# An antibody against ribosome-binding factor A, edit by edit

Let's begin with a glutamine. It sits on a helix of our target, ribosome-binding factor A from Bacillota, where it forms hydrogen bonds with the backbone of an antibody's CDR-H3 loop. Around it lie helices, strands and loops that mix polar and hydrophobic surface.

Here is the target: MSIKQERLNQIIFKEVSEIIQFSLKDPNIGFVTITDVQVTNDYSYATIYVSFLGKQERNEAGIKALNHGKGFIRSELAKKLTIRKVPELLFKLDETLTKSRKIDAILQEIKKDDK

And here is our starting antibody Fv: VH: QVQLVQSGAEVKKPGASVKVSCKASGYTIELYAMHWVRQAPGQGLEWMGTILPFIGKANYAQKFQGRVSMTRDTSTSTVYMELSSLRYEDTAVYYCARGTGPGFYVGSSTGRRRLDYWGQGTLVTVSS VL: QSVLTQPASVSGSPGQSITISCTGTSSDIGFFDSVSWYQQHPGKAPKLMIYEVSKRPSGVSSRFSGSKSGNTASLTISGLQAEDEADYYCFSMRGIFTFVFGGGTKLTVL

Predicted structure:
């Protein structure tokens, strides 16, 4: 991976996190963590790996919601980038990770904090 | 009443391993990151790595790749740092510190980037 | 792997203002707005003083302020007091879940 690709991965990580958190107004996404970003050598595509706080059905709904909104996210990203070609975005679940067994208790805690 | 309580001081020989625990209370550890930071005598703070307790993913400083392992047990709200192949220069106080993970809830102000609560530190001495 | 560059020491007299610099690169300080500052008295765990470049947590004196320009962050302590004598560290994101401390600055109050 080139230094330029690595730099773009970090830019996408930062900017997409902020866009999802503050600009994408879709509560169906839930609690999300970006775990990795991989842009192709020609900068045509960026795969954004994510994990959600939830059970399998919730996680699948979250990834569908993110991919449904990827056009909006890419448009917002384009406003912040100075490069001529903004990659197409693809959100994928990071399926290699072991998740907490306390999912229900955590979701209850979030609902109280969210009011 | 967020509190991070670490395991006690340890004396180890060169080549051994040490595993330091950090038990959290007063908050839900899955919603935050946990960092490990060490400080050798008379030296500055050195970031060793970060674990996300919800998903068990850890990222390590390059210096420690291959020698450090960070794990967690969410049922006991405890995170662990294990450092192997110990050398004399690994003599240090090891801290756990709660940080903001990159996880966030859409529309929330969570995720403020800081190390706001620190454990008391664990002295690890490597001597023959 | 390089640490963020801080001066090894700074000094000032009571009532003066001092500034501690923290210089990184366009990949850490110049890119992320994540700089935080920690005060450490001898034998104690570090204490958070400033986060996200310029924000001050509850309970931290308004004499402490932070800023950045380009690749350099700054901690300013106005109205210097004896209890401000301590070591100070900057801390920043450097990548996806990767971080770095500055080398530390010993502040002496004369």

Everything we conclude about binding comes from computed structures and outcomes, with nothing measured. Numbering runs sequentially along each chain. Binder residues carry the label VH or VL, and all others belong to the target. Each step edits the best design so far, which we call the baseline.

## CDR-L1 and the VH loops

Our first step is VL Phe31Leu, in CDR-L1, where the ring lies against target Gln10, Ile11 and Lys14. For this edit, predicted binding is about steady, and we keep the baseline. The leucine only grazes Arg7, but VL Ser27 and VL Met93 pick up contacts with Lys14, which may compensate.

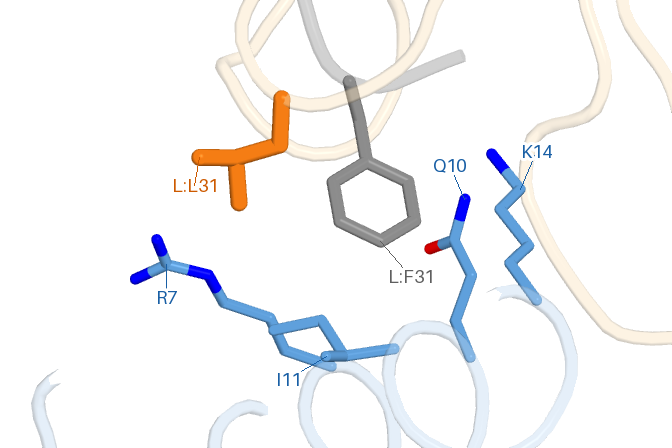
VL Phe31Leu, with the old side chain in gray, the new one in orange, and target Arg7, Gln10, Ile11 and Lys14 in blue. Each close-up shows one of several predicted models, with close polar atoms joined by dashes; the text follows the consensus of the predictions, so the two can differ.

Next is VH Leu52Phe, at a CDR-H2 position with no consistent target contact. Carrying this edit, the modelled complex appears about as stable as the baseline, which stays. The ring finds no lasting partner either, and the salt bridge from VH Glu30 to target Lys102 disappears without evident cost.

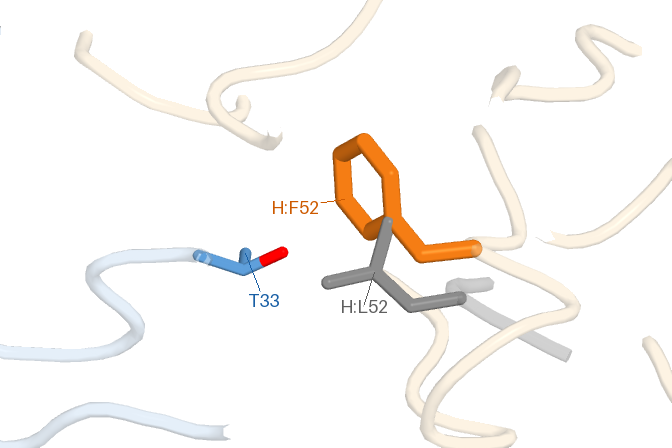
VH Leu52Phe, shown with target Thr33.

Now we combine VH Ile55Val, VH Phe104Leu and VL Ser27Lys. The isoleucine touches target Thr35 and Leu97, the phenylalanine sits among Ser17, Ile20, Gln21 and Val32, and the serine brushes Arg7 and Gln10. Incorporating these edits is predicted to reduce affinity, so we drop them. No reliable binding geometry emerges. Shrinking hydrophobic side chains could cost packing, and lysine could repel Arg7, but we cannot separate the effects.

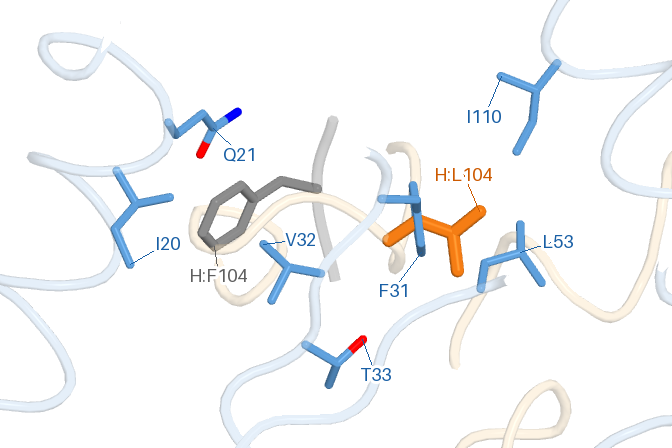
VH Phe104Leu, with the variant laid onto the earlier design's pose, near target Ile20, Gln21, Phe31 and Val32.

The next step joins VH Leu31Phe, VL Ser27Lys and VL Phe31Tyr. The leucine rests on target Ile106 and Ile110, while both VL positions face the helix bearing Gln10. For the binder carrying these edits, computed association is disfavored relative to the baseline, which stands. Again the binder cannot be placed with confidence. VL Ser27Lys is shared with the previous step, making it a suspect, though an unproven one.

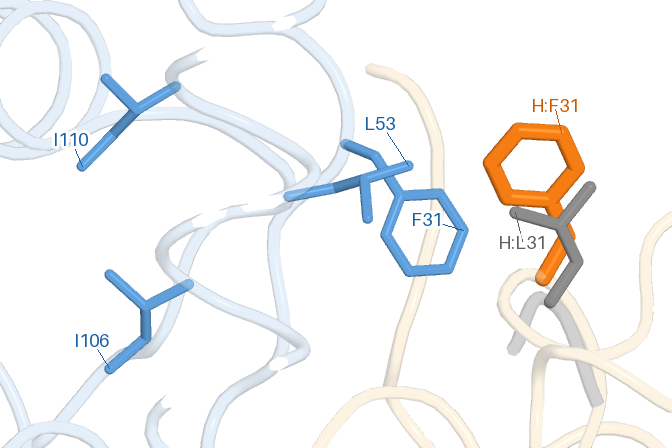
VH Leu31Phe, with target Phe31, Leu53, Ile106 and Ile110.

## CDR-H3 and the middle of the site

Consider VH Glu30Ile, VH Val106Lys and VL Phe31Leu together. The glutamate hydrogen-bonds to target Ser100 and pairs with Lys102, the valine touches Ile29, and the phenylalanine covers Gln10, Ile11 and Lys14. This set weakens predicted binding and is discarded. The pose is too uncertain to read. Since the VL edit is tolerated alone, we might suspect the loss of glutamate's polar contacts or the new charge beside hydrophobic Ile29.

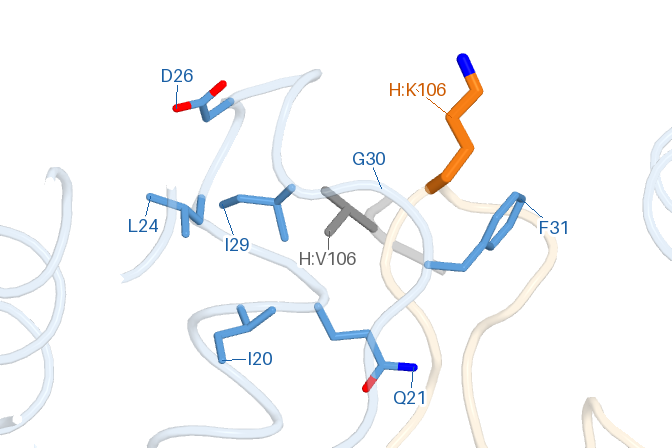
VH Val106Lys, with target residues including Ile20, Asp26 and Ile29.

Now take VH Val106Pro by itself, replacing that same valine against target Ile29. After this edit, the binder is expected to bind far more tightly, and it becomes our baseline. Proline keeps Ile29 and adds Ile20, Lys25 and Asp26, although CDR-H2 gives up contact with Phe52 and a hydrogen bond to Thr35. Its compact ring probably fits the target loop well, and its restricted backbone may help hold CDR-H3 in shape.

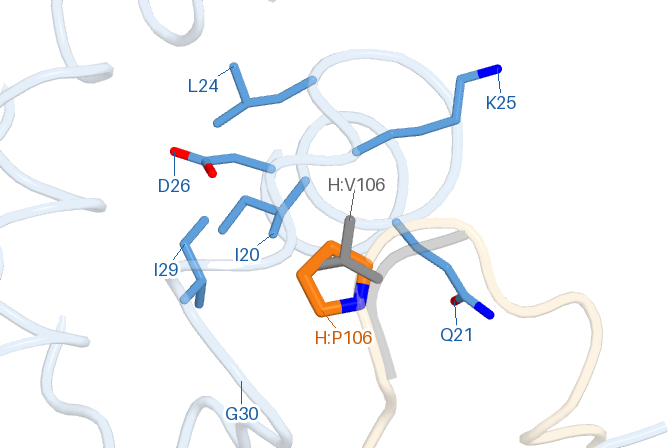
VH Val106Pro, with target residues including Ile20, Lys25, Asp26 and Ile29.

Nearby comes VH Gly103Phe. The glycine only skims target Phe31, Val32 and Thr33. For this edit, predicted binding is higher, and we carry it forward with the proline. The phenylalanine presses against those residues and reaches Ser51, Phe52 and Leu53 on another strand. Some neighboring contacts shift, but the likeliest explanation is that the ring covers surface that glycine leaves bare.

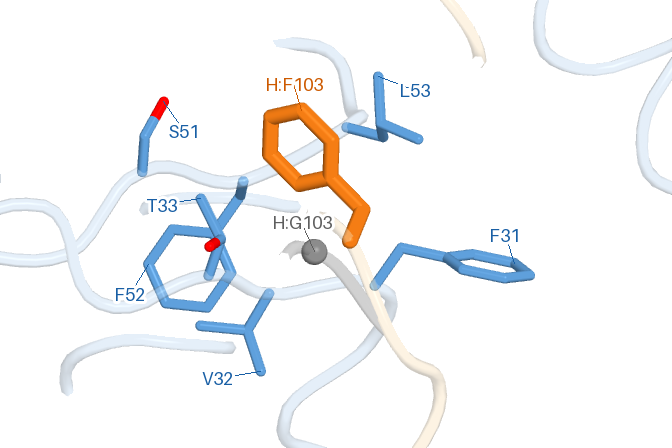
VH Gly103Phe, with target Phe31, Val32, Thr33, Ser51, Phe52 and Leu53.

Next door, we try VH Phe104Leu alone. This ring contacts target Ser17, Ile20, Gln21 and Val32, and the residue shares a backbone hydrogen bond with Val32. Carrying the leucine, the modelled complex appears less stable than the baseline, so phenylalanine stays. The hydrogen bond survives, but packing against Gln21 and Val32 is lost, and VH Phe103 lets go of Ser51 and Phe52. The larger ring seems to span helix and strand while positioning its neighbor.

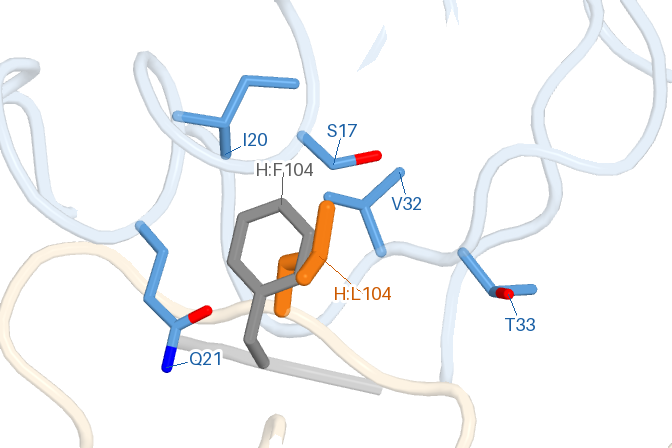
VH Phe104Leu, with target Ser17, Ile20, Gln21, Val32 and Thr33.

## Around the rim

Farther along CDR-H3 we have VH Arg113Tyr, where the arginine makes glancing contact with target Phe13. Incorporating this edit is not expected to alter affinity appreciably, and the baseline holds. Tyrosine makes equally faint contact, so this position may be poorly placed for ring stacking.

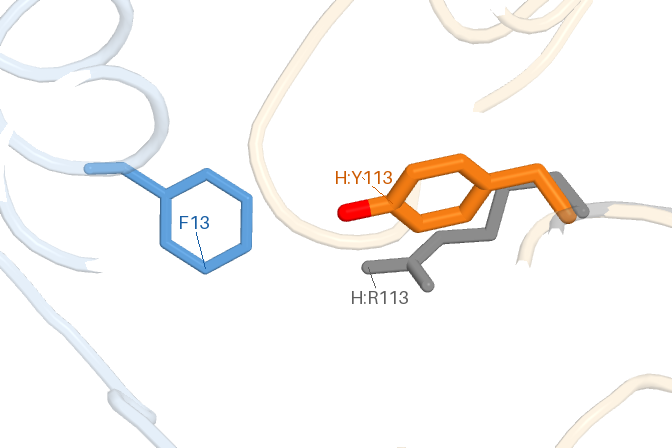
VH Arg113Tyr, beside target Phe13.

Then come VH Phe54Tyr, VH Pro102Ala and VL Ser27Asn. In this baseline, the phenylalanine nestles among target Leu53, Lys99, Ser100, Ile103 and Ile106, the proline's backbone bonds to Thr33, and the serine brushes Arg7 and Gln10. For this binder, predicted association is on par with the baseline, and we adopt none of the edits. Both VH replacements preserve their contacts, as seems reasonable for a similar ring and a backbone bond. Asparagine adds a hydrogen bond to Arg7, with no net benefit to the set.

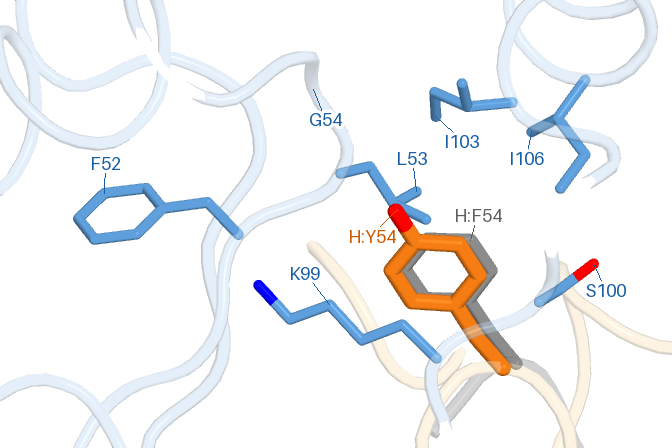
VH Phe54Tyr, with target residues including Leu53, Lys99, Ser100, Ile103 and Ile106.

Next we group VH Thr28Ala, VH Ser108His and VH Ser109Leu. The threonine lightly touches target Ile106 and Glu109, the first serine's backbone bonds to Gln21, and the second serine grazes Gln21. Together these edits weaken computed binding, so we leave them behind. Histidine retains the backbone bond, alanine still skims Glu109, and leucine gains packing against Phe22. Those contacts do not explain the decline.

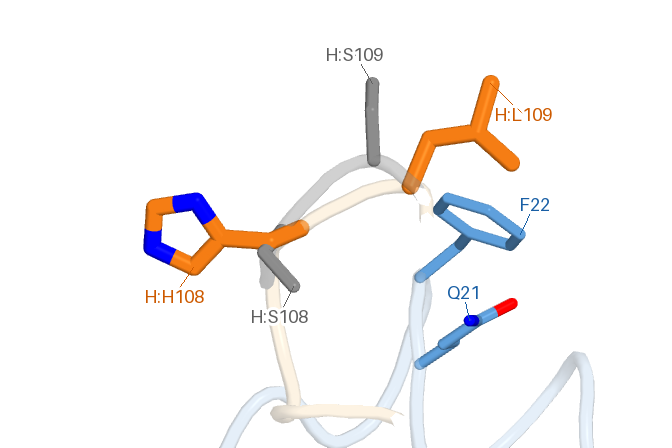
VH Ser108His and VH Ser109Leu, with target Gln21 and Phe22.

## CDR-L3 and its surroundings

Our next step, VL Gly95Ala, adds a methyl group where glycine just reaches target Gln10. After this edit, the binder is predicted to bind more loosely, and we retain glycine. Alanine scarcely touches Gln10 either, and hydrogen bonds even appear elsewhere. The contacts offer no explanation, though the loop may need a backbone shape that glycine adopts more easily.

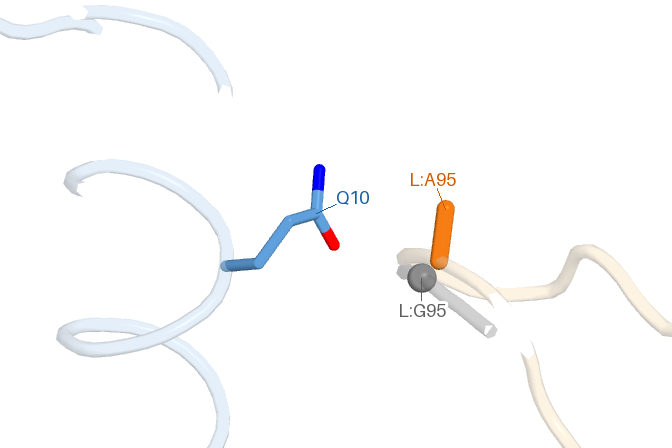
VL Gly95Ala, beside target Gln10.

Now we make VH Gly111Arg, VH Arg114Glu and VL Phe97Tyr. Neither VH position has a persistent target contact, while the phenylalanine leans on target Phe13. For these edits, predicted binding is higher, and all three enter the baseline. Tyrosine keeps Phe13 and adds a hydrogen bond to Thr33, presumably through its hydroxyl. The new VH residues still make no steady contact, but they could affect loop shape or charge balance, so we cannot credit tyrosine alone.

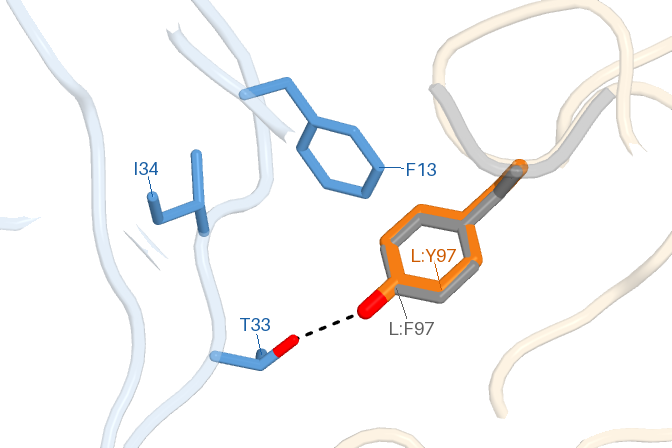
VL Phe97Tyr, with target Phe13, Thr33 and Ile34.

## The target's strands and flanking helices

We return to CDR-H3 with VH Phe103Leu. The ring covers target Phe31 through Thr33 and Ser51 through Leu53. Carrying this edit, the computed complex appears less stable than the baseline, and we keep the ring. Leucine makes a backbone hydrogen bond to Thr33 but loses that packing, while VH Phe54 loses its bond to Ser100. Hydrophobicity alone seems insufficient here without a broad, flat side chain.

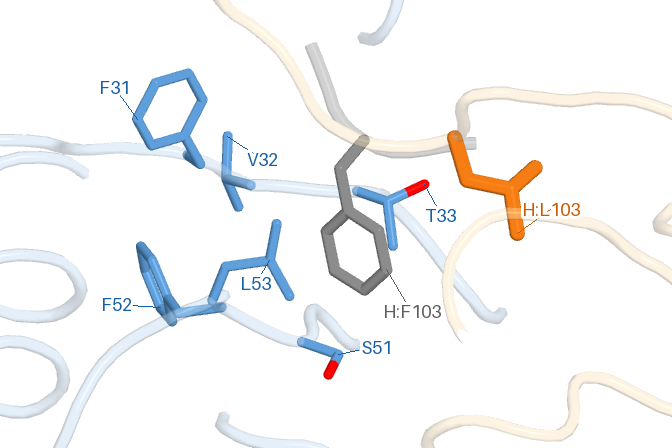
VH Phe103Leu, with target Phe31 through Thr33 and Ser51 through Leu53.

Next are VH Leu31Ile, VH Phe104Leu and VL Phe32Leu. The original residues touch, respectively, target Ile106 and Ile110, the patch around Ile20 and Val32, and Gln10 and Lys14. Incorporating these edits is predicted to reduce affinity sharply, so the baseline stands. VH Leu104 loses packing against Ile20 and Val32, VL Leu32 loses Gln10, and CDR-H2 sheds contacts, although VH Ile31 adds Glu109. VH Phe104Leu probably contributes, given its earlier result alone, but may not explain the whole drop.

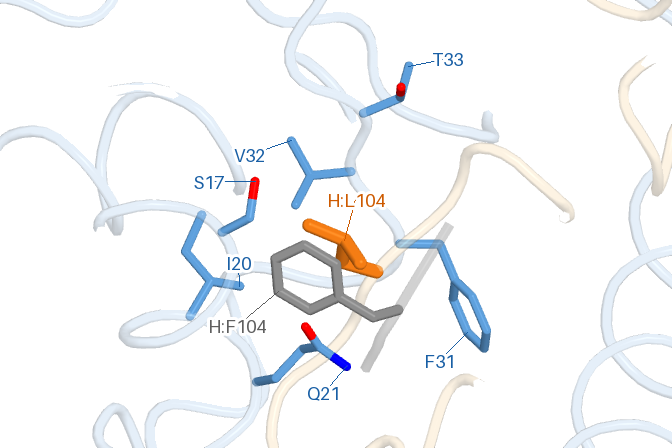
VH Phe104Leu, with target residues including Ser17, Ile20, Gln21 and Val32.

Another step combines VH Thr28Val, VH Phe103Trp and VL Ile96Leu. The threonine brushes target Ile106 and Glu109, the phenylalanine spans the strands around Thr33 and Phe52, and the isoleucine contacts Phe13 and Val37. For this binder, modelled association is disfavored relative to the baseline, and we set it aside. Tryptophan keeps the strands but loses target Phe31, leucine loses Val37 while gaining a backbone bond to Gln10, and valine settles against Glu109. A poorer fit is plausible, though no single edit can be blamed.

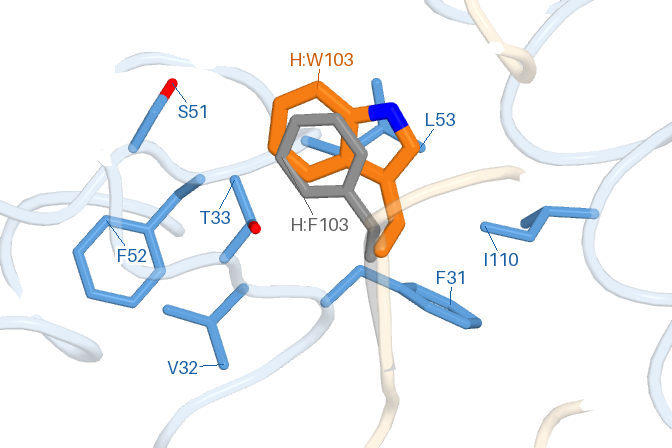
VH Phe103Trp, with target residues including Phe31, Thr33, Phe52 and Leu53.

Now consider VH Ser108Asn, where the serine's backbone hydrogen-bonds to target Gln21. This edit leaves predicted binding essentially unchanged, and serine stays. Asparagine makes the same bond, which probably depends little on the side chain.

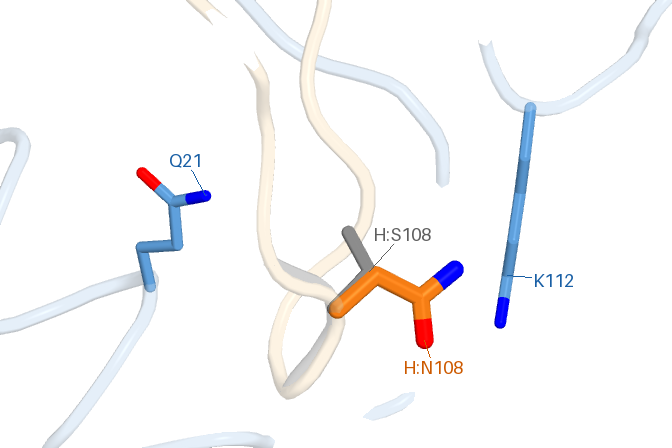
VH Ser108Asn, with target Gln21 and Lys112.

## The whole interface

Our best design carries VH Gly103Phe, VH Val106Pro, VH Gly111Arg, VH Arg114Glu and VL Phe97Tyr. It is predicted to bind far better than the starting antibody, with a confidently modelled interface.

Here is its sequence: VH: QVQLVQSGAEVKKPGASVKVSCKASGYTIELYAMHWVRQAPGQGLEWMGTILPFIGKANYAQKFQGRVSMTRDTSTSTVYMELSSLRYEDTAVYYCARGTGPFFYPGSSTRRRELDYWGQGTLVTVSS VL: QSVLTQPASVSGSPGQSITISCTGTSSDIGFFDSVSWYQQHPGKAPKLMIYEVSKRPSGVSSRFSGSKSGNTASLTISGLQAEDEADYYCFSMRGIYTFVFGGGTKLTVL

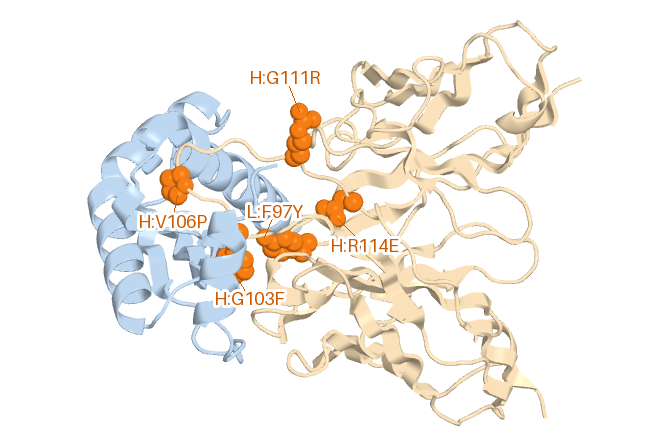
The final complex, with the target in pale blue, the binder in pale orange, and side chains that differ from the start as orange spheres.

So what does this target want? Above all, the predictions favor a closely fitted, hydrophobic CDR-H3. VH Phe103 lies across the target's strands, VH Phe104 bridges Ile20 and Val32, and VH Pro106 tucks against the loop around Lys25 and Asp26. The backbone just beyond them bonds to Gln21, the glutamine we began with.

On one flank, the favored design sets VH Leu31 and an aromatic ring at VH position 54 against the helix bearing target Ile106, with VH Glu30 beside Lys102. On the other, VL Met93, VL Ile96 and VL Tyr97 gather around target Phe13. That tyrosine also bonds to Thr33, though its support comes only in company with VH Arg111 and VH Glu114.

The predictions argue against leucine at VH positions 103 and 104, and against alanine in place of VL Gly95. More tentatively, because the evidence comes from combined edits, they discourage tryptophan at VH position 103 and lysine at VH position 106 or VL position 27. Extra contacts at the rim do not reliably help, and the clearest predicted gains come from side chains whose shape matches the middle of the site.